The target was a response regulatory domain-containing protein from an Acidobacteriota bacterium.

Target sequence: MPRVLIVDDQKFVRDALRDLLAAKEPYWELSEAANGHEAVDLVRRTTPEVVVLDIVMDGMGGVAAAYEIQAIAPETKIVFISTHYTVGEASIITHLVGTGAFVQKADTARLLIPTIKRLLEEAGQPA

Starting nanobody, numbered sequentially along the chain: EVQLVESGGGVVQPGGSLRLSCVASRINFRYALMAWYRQTPGNQRDWLATINLNDKTKYADSVKGRFTVSRDNAKNTVYLQMNSLRPEDTALYYCRDLSTNYWGQGTLVTVSS

In silico complex, binder last:
């Protein structure tokens, strides 16, 4: 069963994403982190298949967390979320981080689950 | 809190060169995605170039081959080397940390005869 880690420093965002995912994908195992440091620690201990990762957070931000996650759990897939970037800027970020998909926070109800499923399907194939 | 300070702007003739600097403080520069943008009056800021922690770069087509972004981690500094400057490169140039969404205050480049 896929394990999905939700990372955002705003509790109402984490709650909304948890509720969305649990309602639509009841067999997914969900966990949460409030910052990048906590997220990296959880990834090290539990090695989730997918991390949903806010970019702009106090302390360790999502870009720094993504680099750390890739180093300790290279099979873990990343979906960045944000309200701060244009589509072009998101493409630059994912290109230079070297992996990850991007979903605008406003589009998570429509796009988040399909995006996660696509990444899980890609992970099921030999690289 | 986070401060990004651009310098190196000035007046240069067409075909000339300038090197811009952006000194960053109070950021984890190691993980920063440092970017350069420019803005002309009445227009949005245009992305030009970005560099990551491993010196991997990406450029806008409008400056590829003429501009080079680089970084010096010991000085917490990112550079933009601008060659073959044209009048249309006249703008206010900004540095930005894409990873934390902080901006500098800008440095003016004027390309004119």
């Amino acid at each position: 069963m896929p394990r999905v880690l939700i990372v955002d420093d705003q509790k109402f965002v984490r709650d909304a994403l948890r509720d969305l995912l649990a309602a639509k994908e009841p067999y997914w195992e969900l966990s949460e982190a409030a910052n990048g440091h906590e997220a990296v620690d959880l990834v090290r201990r539990t090695t989730p298949e997918v991390v949903v990762l806010d970019i702009v957070m106090d302390g360790m931000g999502g870009v720094a967390a993504a680099y750390e996650i890739q180093a300790i759990a290279p099979e873990t897939k990343i979906v960045f979320i944000s309200t701060h970037y244009t589509v072009g800027e998101a493409s630059i970020i994912t290109h230079l981080v070297g992996t990850g998909a991007f979903v605008q926070k406003a589009d998570t109800a429509r796009l988040l689950i399909p995006t996660i499923k696509r990444l899980l399907e890609e992970a099921g194939q030999p690289a | 809190e986070v401060q990004l300070v651009e310098s190196g702007g000035g007046v240069v003739q067409p075909g000339g060169s300038l090197r811009l600097s952006c000194v960053a403080s109070r950021i984890n520069f190691r993980y920063a995605l440092m970017a350069w943008y420019r803005q002309t009056p009445g227009n949005q800021r245009d992305w030009l170039a970005t560099i990551n922690l491993n010196d991997k770069t990406k450029y806008a087509d409008s400056v590829k081959g003429r501009f080079t972004v680089s970084r010096d981690n010991a000085k917490n500094t990112v550079y933009l080397q601008m060659n073959s400057l044209r009048p249309e490169d006249t703008a206010l140039y900004y540095c930005r940390d894409l990873s934390t969404n902080y901006w500098g205050q800008g440095t003016l480049v004027t390309v004119s005869s």

All structures and changes in binding described here were computed, and none was measured.

The first trial was Y31R, in the binder's CDR1, where Tyr31 lay against the target's Ala64, Tyr67 and Glu68 and hydrogen bonded to that glutamate. The predicted effect on binding was strongly unfavorable. The variant had no reliable placement on the target, so its contacts could not be read, but a flexible, charged chain was presumably a poor substitute for a flat ring on this helix.

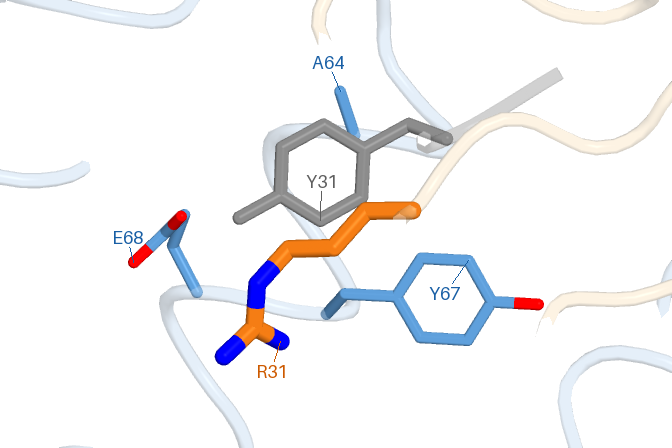
Y31R beside the target's Ala64, Tyr67 and Glu68, with the old side chain gray, the new one orange and target residues blue. Each close-up shows one of several predicted models, with close polar atoms joined by dashes; the text counts only contacts that most of the models share.

Y31L put an aliphatic side chain in place of the same tyrosine. It was predicted to be highly unfavorable for binding, and again no trustworthy complex emerged. Leucine has neither the ring nor the hydroxyl, which suggested that hydrophobicity alone was not enough here.

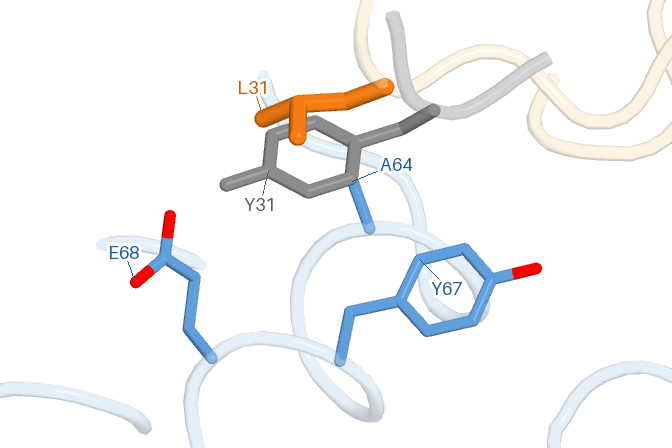
Y31L with the target's Ala64, Tyr67 and Glu68.

Y31F+L98R removed the Tyr31 hydroxyl and altered CDR3, where Leu98 touched the target's Ile93 and made a backbone hydrogen bond to Tyr85. Carrying both swaps, the nanobody was expected to bind far more weakly than the starting design. Its position on the target was uncertain. Either the missing hydroxyl or a charge beside Ile93 could have been responsible.

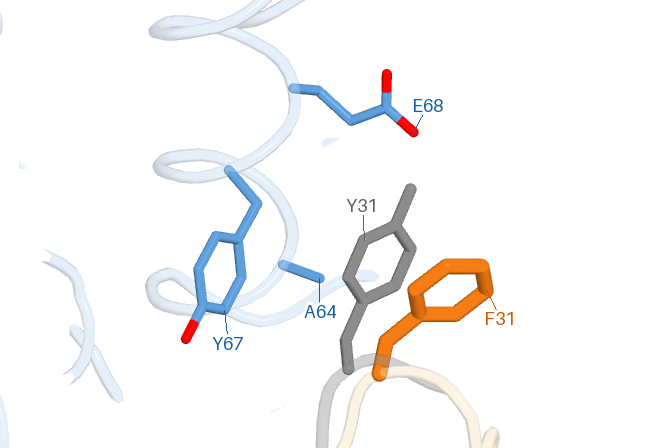
Y31F, laid onto the earlier design's pose, with the target's Ala64, Tyr67 and Glu68.

L53F+T57A changed two CDR2 residues: Leu53, which rested on the target's Tyr67, and Thr57, which only grazed Leu96. As far as modelled binding went, the pair was beneficial, and it became the working design. Phe53 still met Tyr67, Ala57 stayed marginal, and the binder's Asn101 picked up the target's His84. Pairing two aromatic rings may have helped, but neither swap was tried alone.

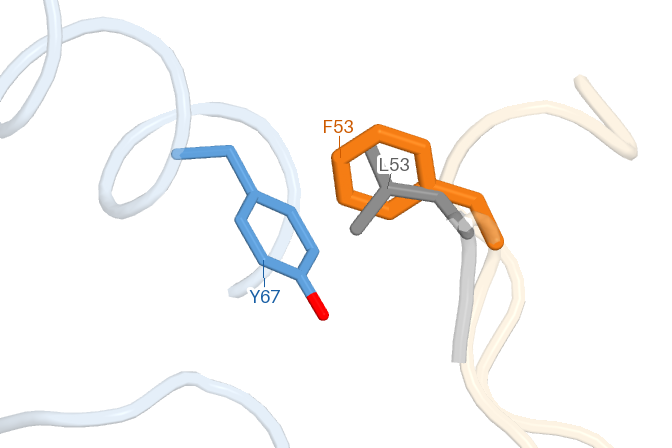
L53F with the target's Tyr67.

L98F enlarged the CDR3 leucine, which now lay against the target's Tyr85 and Ile93 and retained its backbone bond. The change left predicted affinity about where it was and was not kept. Phe98 preserved those interactions and reached Ile92, while the binder's Arg96 gained a hydrogen bond to the target's His84 backbone. The binder's Ser99 lost the target's Val63, however, so gains and losses may have cancelled.

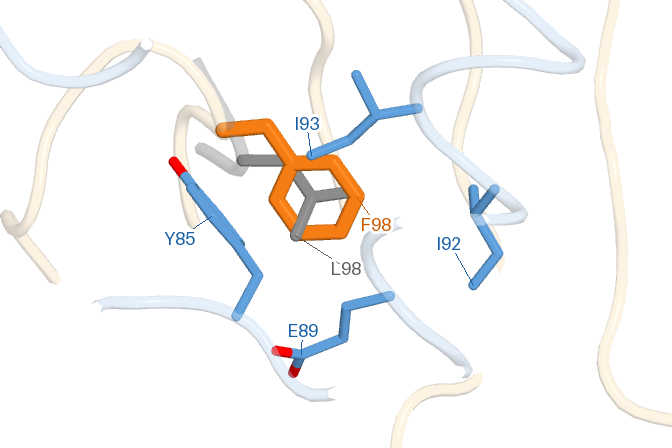
L98F with the target's Tyr85, Glu89, Ile92 and Ile93.

K58L replaced a CDR2 lysine that leaned on the target's His95. Built from the working design, the variant was the stronger binder in the prediction and took its place. Leu58 touched Ile92 and Leu96 as well as His95. A compact nonpolar side chain probably suited this largely hydrophobic helical face better than a long one ending in a charge.

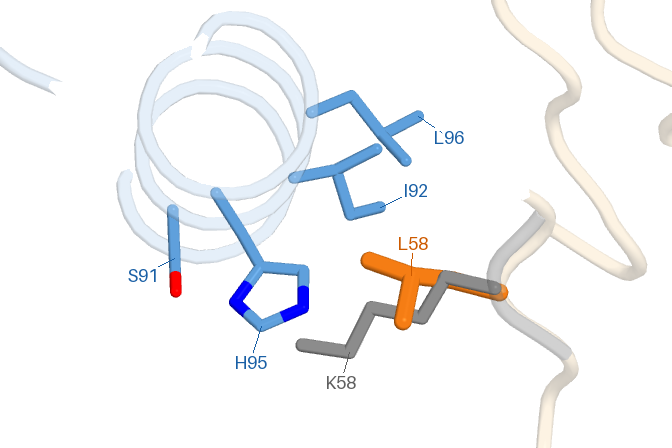
K58L with the target's Ser91, Ile92, His95 and Leu96.

Y31R was then tried in this background, where Tyr31 packed against the target's Ala64 and Tyr67 and hydrogen bonded to Glu68. Its computed effect on binding was very unfavorable. Arg31 kept both packing partners and formed a salt bridge with Glu68, and the binder's Leu33 gained the target's Leu96. Those contacts did not explain the drop, though an exposed ion pair may have been poor compensation for a rigid ring.

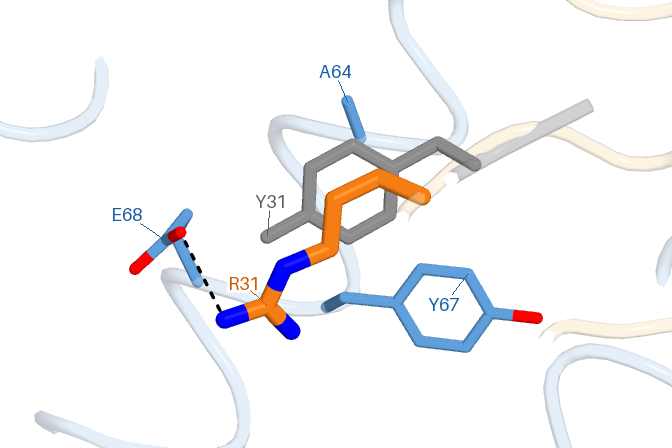
Y31R with the target's Ala64, Tyr67 and Glu68.

L33E put an acid in CDR1, where Leu33 contacted the target's Val63 and Ile93. The swap was predicted to be severely unfavorable, and the binder could not be placed with confidence. Burying a carboxylate among aliphatic side chains would mean stripping away its water with nothing to pair the charge, a likely cause.

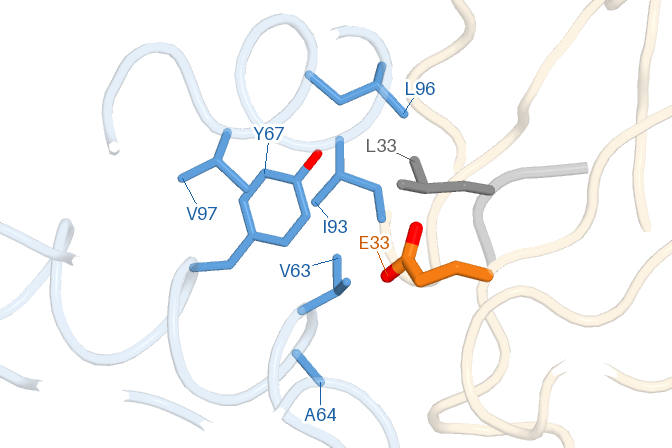
L33E with the target's Val63, Ala64, Tyr67, Ile93, Leu96 and Val97.

Y31F+R96N altered both the tyrosine bonded to the target's Glu68 and the CDR3 arginine that formed a salt bridge with Glu89. With these swaps, the nanobody was modelled as a much weaker binder than the working design, and no dependable arrangement was found. Polar links to two target glutamates had been removed at once, so their separate importance remained unclear.

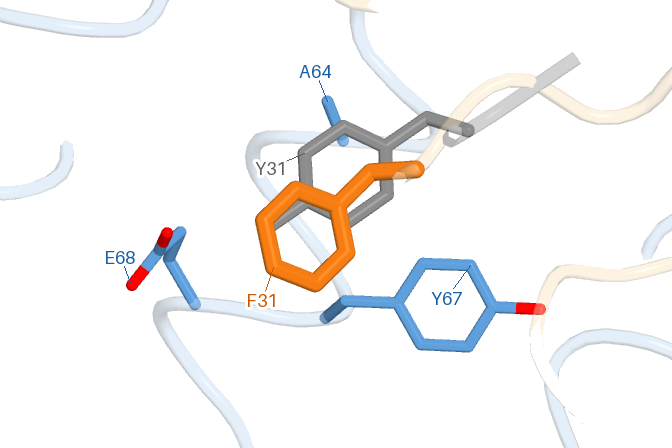
Y31F with the target's Ala64, Tyr67 and Glu68.

K56Q took the charge off a CDR2 lysine that lay against the target's Leu96. For predicted binding it was essentially neutral, and the lysine stayed. Gln56 made only glancing contact with Leu96, suggesting that neither the charge nor that packing contributed much at this stage.

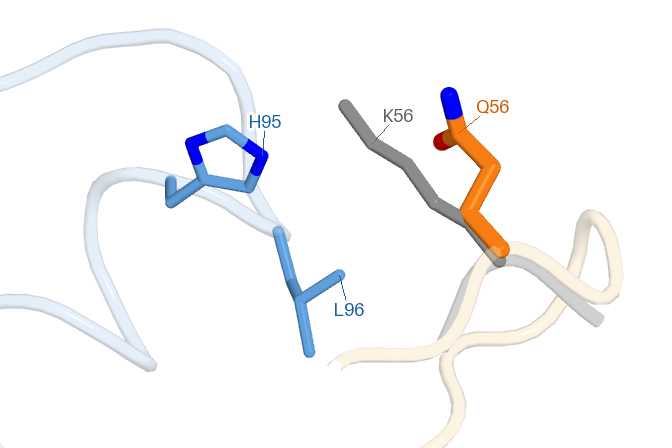
K56Q with the target's His95 and Leu96.

S99K lengthened the CDR3 serine that sat against the target's Val63. The change sharply decreased computed affinity and left no credible bound structure. A long, charged side chain may simply not have fitted where serine did.

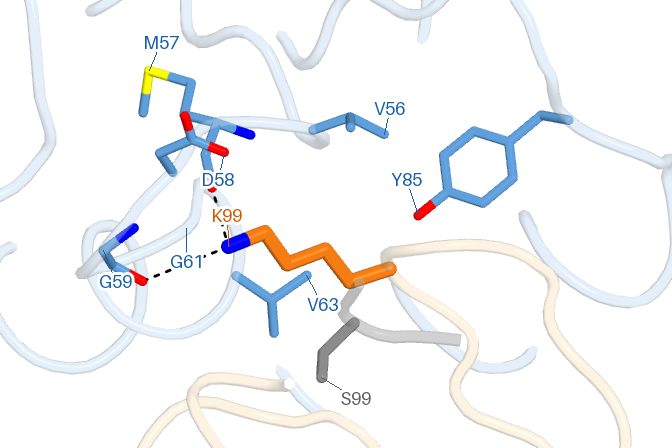
S99K with the target's Val56, Met57, Asp58, Gly59, Gly61, Val63 and Tyr85.

N52E+L98N changed CDR2's Asn52, which hydrogen bonded to the backbone of the target's Leu96, along with Leu98, the partner of Tyr85 and Ile93. Toward the target, this variant was by far the weaker binder in the prediction. Glu52 lost the bond and merely brushed Tyr67 and Leu96. Asn98 held on to Tyr85 but gave up Ile93, and the binder's Tyr31 lost its bond to Glu68. Any of these losses could have contributed.

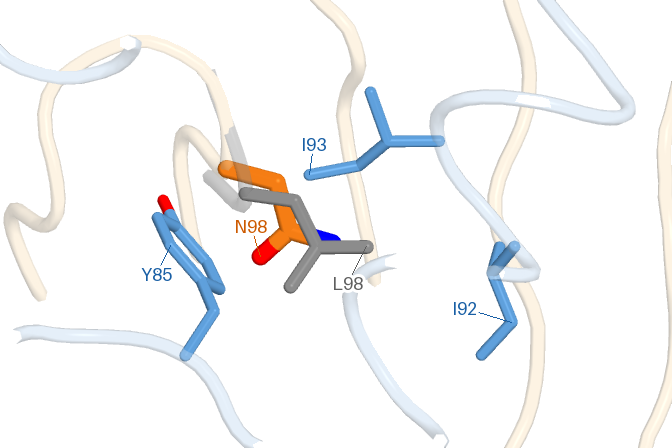
L98N with the target's Tyr85, Ile92 and Ile93.

L58M exchanged the leucine covering the target's Ile92, His95 and Leu96 for a more flexible residue. The predicted effect on binding was negligible, so leucine was retained. Met58 covered the same residues, and the binder's Lys56 gained a contact with His95. A nonpolar chain of similar size apparently did the same job.

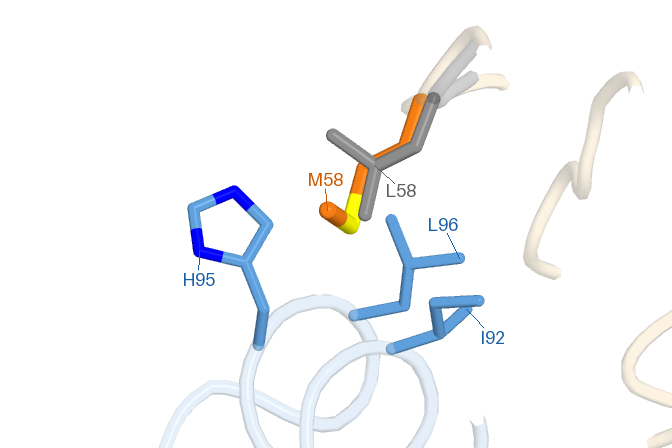
L58M with the target's Ile92, His95 and Leu96.

L58W placed a large ring system where leucine met that same patch. It was computed to be strongly unfavorable for binding. Trp58 kept all of leucine's partners and added the target's Ser91, so lost contacts were not the explanation. The rigid indole was perhaps too bulky to settle comfortably against the helix.

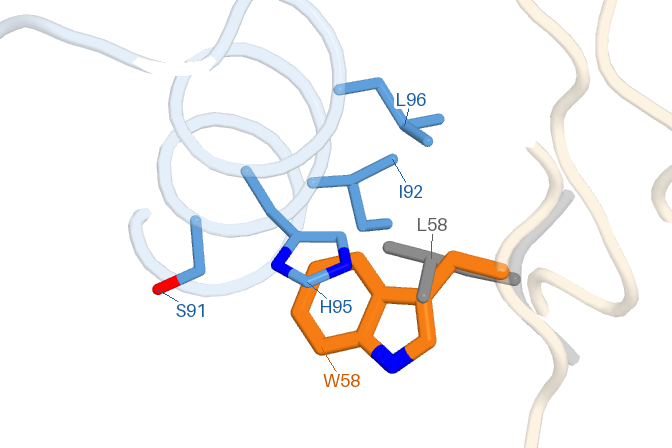
L58W with the target's Ser91, Ile92, His95 and Leu96.

Y31N put a small amide in place of the tyrosine spanning the target's Ala64, Tyr67 and Glu68. Carrying it, the nanobody was expected to bind far less well than the working design. Asn31 reached only Ala64, although the binder's Leu33 gained the target's Leu96. Taken with arginine and leucine, this pointed to a need for tyrosine's combination of ring, reach and polar tip.

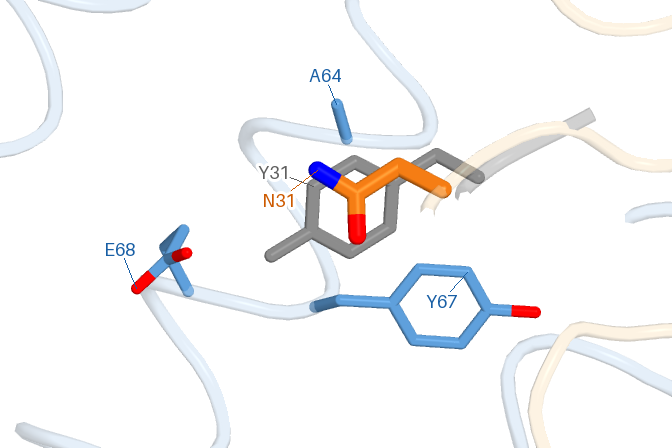
Y31N with the target's Ala64, Tyr67 and Glu68.

L98Y tried another aromatic residue where leucine touched the target's Tyr85 and Ile93. As far as modelled binding went, it was roughly neutral, and it was not adopted. Tyr98 kept both contacts and the backbone bond, while the binder's Leu33 gained the target's Leu96. As with phenylalanine, Ser99 lost its contact with Val63, so a ring here seemed to be accommodated at a small cost next door.

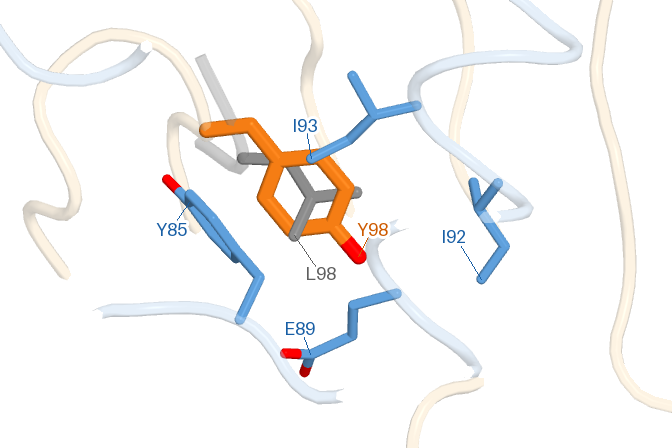
L98Y with the target's Tyr85, Glu89, Ile92 and Ile93.

N54P changed a CDR2 asparagine that had no consistent contact with the target. The swap increased predicted affinity and entered the working design. Pro54 also stayed clear of the target, but the binder's Asn52 now packed against Leu96 and its Lys56 hydrogen bonded to His95, while Phe53 left Tyr67. Proline restricts the backbone, so it may have held the loop in a shape that presented its neighbors better.

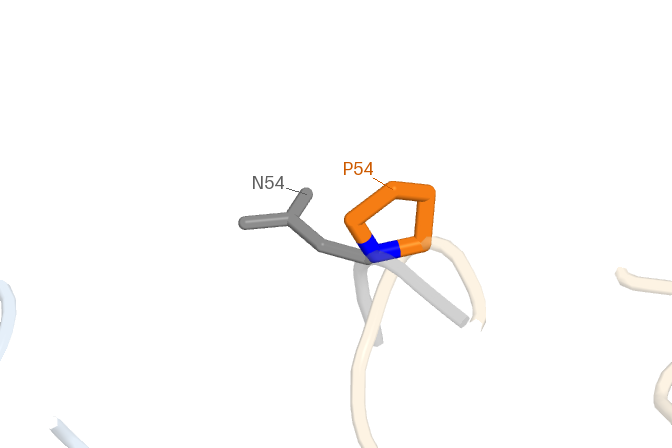
N54P, with no target residue near enough to be drawn.

T50F+N52T altered the binder's Thr50, which touched the target's Ile92 and Leu96, and Asn52, which packed against Leu96 and bonded to its backbone. Compared with the working design, the variant was predicted to be much the weaker binder. Phe50 kept threonine's partners and the binder's Leu33 gained Val97, but Thr52 touched Leu96 without the hydrogen bond. That loss, crowding by the ring, or both could have been the cause.

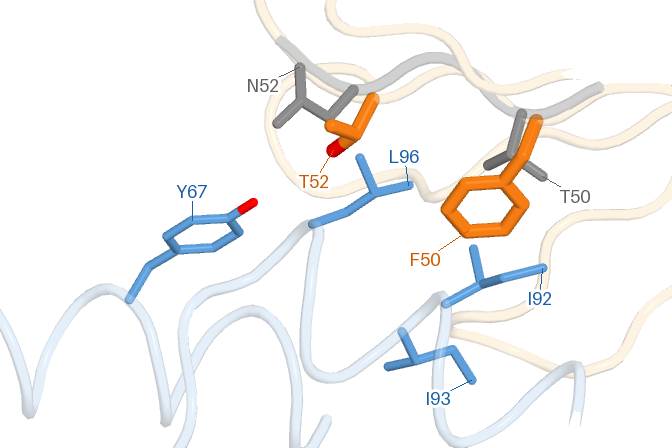
T50F+N52T with the target's Tyr67, Ile92, Ile93 and Leu96.

N52Y+S99Y put tyrosines in place of the asparagine bonded to the target's Leu96 and the serine beside Val63. The computed effect on binding was heavily unfavorable, with no convincing complex. Both positions may have lacked room for a ring, though the trial could not separate them.

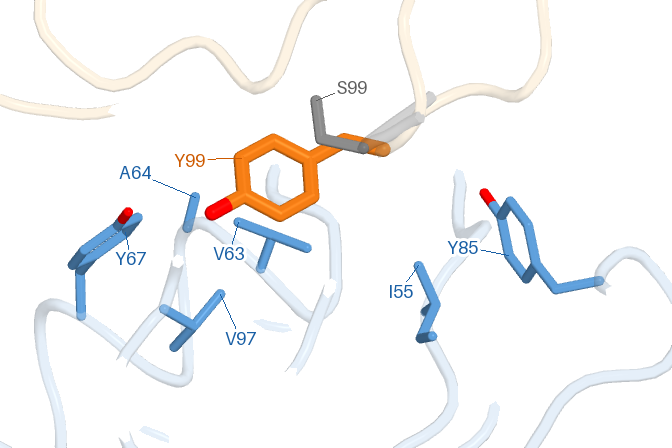
S99Y, laid onto the earlier design's pose, with the target's Ile55, Val63, Ala64, Tyr67, Tyr85 and Val97.

The best design overall carried L53F+N54P+T57A+K58L, all in CDR2. It had a confidently modelled interface and was predicted to bind far better than the starting nanobody.

Final sequence: EVQLVESGGGVVQPGGSLRLSCVASRINFRYALMAWYRQTPGNQRDWLATINFPDKALYADSVKGRFTVSRDNAKNTVYLQMNSLRPEDTALYYCRDLSTNYWGQGTLVTVSS

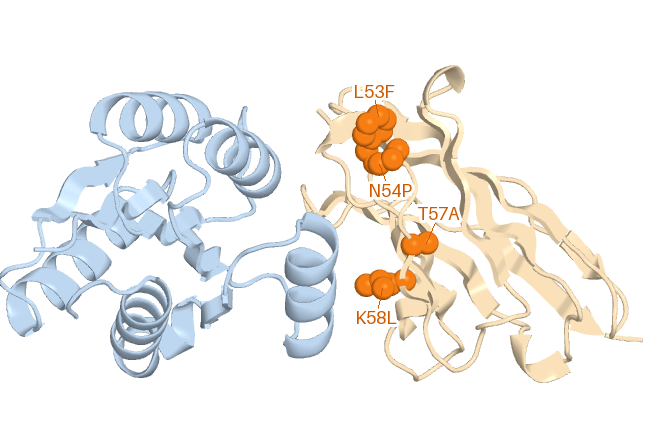
The whole final complex, with the target pale blue, the binder pale orange and the side chains that differ from the start as orange spheres.

The predictions favored a binder that covered the target's hydrophobic helical surface with moderately sized side chains. Leu33 served Val63 and Ile93, while Trp47, Thr50 and leucine or methionine at binder position 58 met the helix bearing Ile92, His95 and Leu96. At binder position 98, leucine, phenylalanine and tyrosine all suited Tyr85 and Ile93 while keeping the backbone bond. Proline was preferred to asparagine at position 54, probably for the shape it gave CDR2.

Around that packing, the favored designs kept the binder's Tyr31 against Ala64, Tyr67 and Glu68, its Asn52 bonded to the Leu96 backbone, and its Tyr37 and Arg96 paired with Glu89. Of these, only Tyr31 was tested alone, and no replacement was tolerated. The predictions argued against an acid at binder position 33, tryptophan at 58 and a long side chain in place of Ser99, and showed that an extra contact or salt bridge did not by itself make a better design.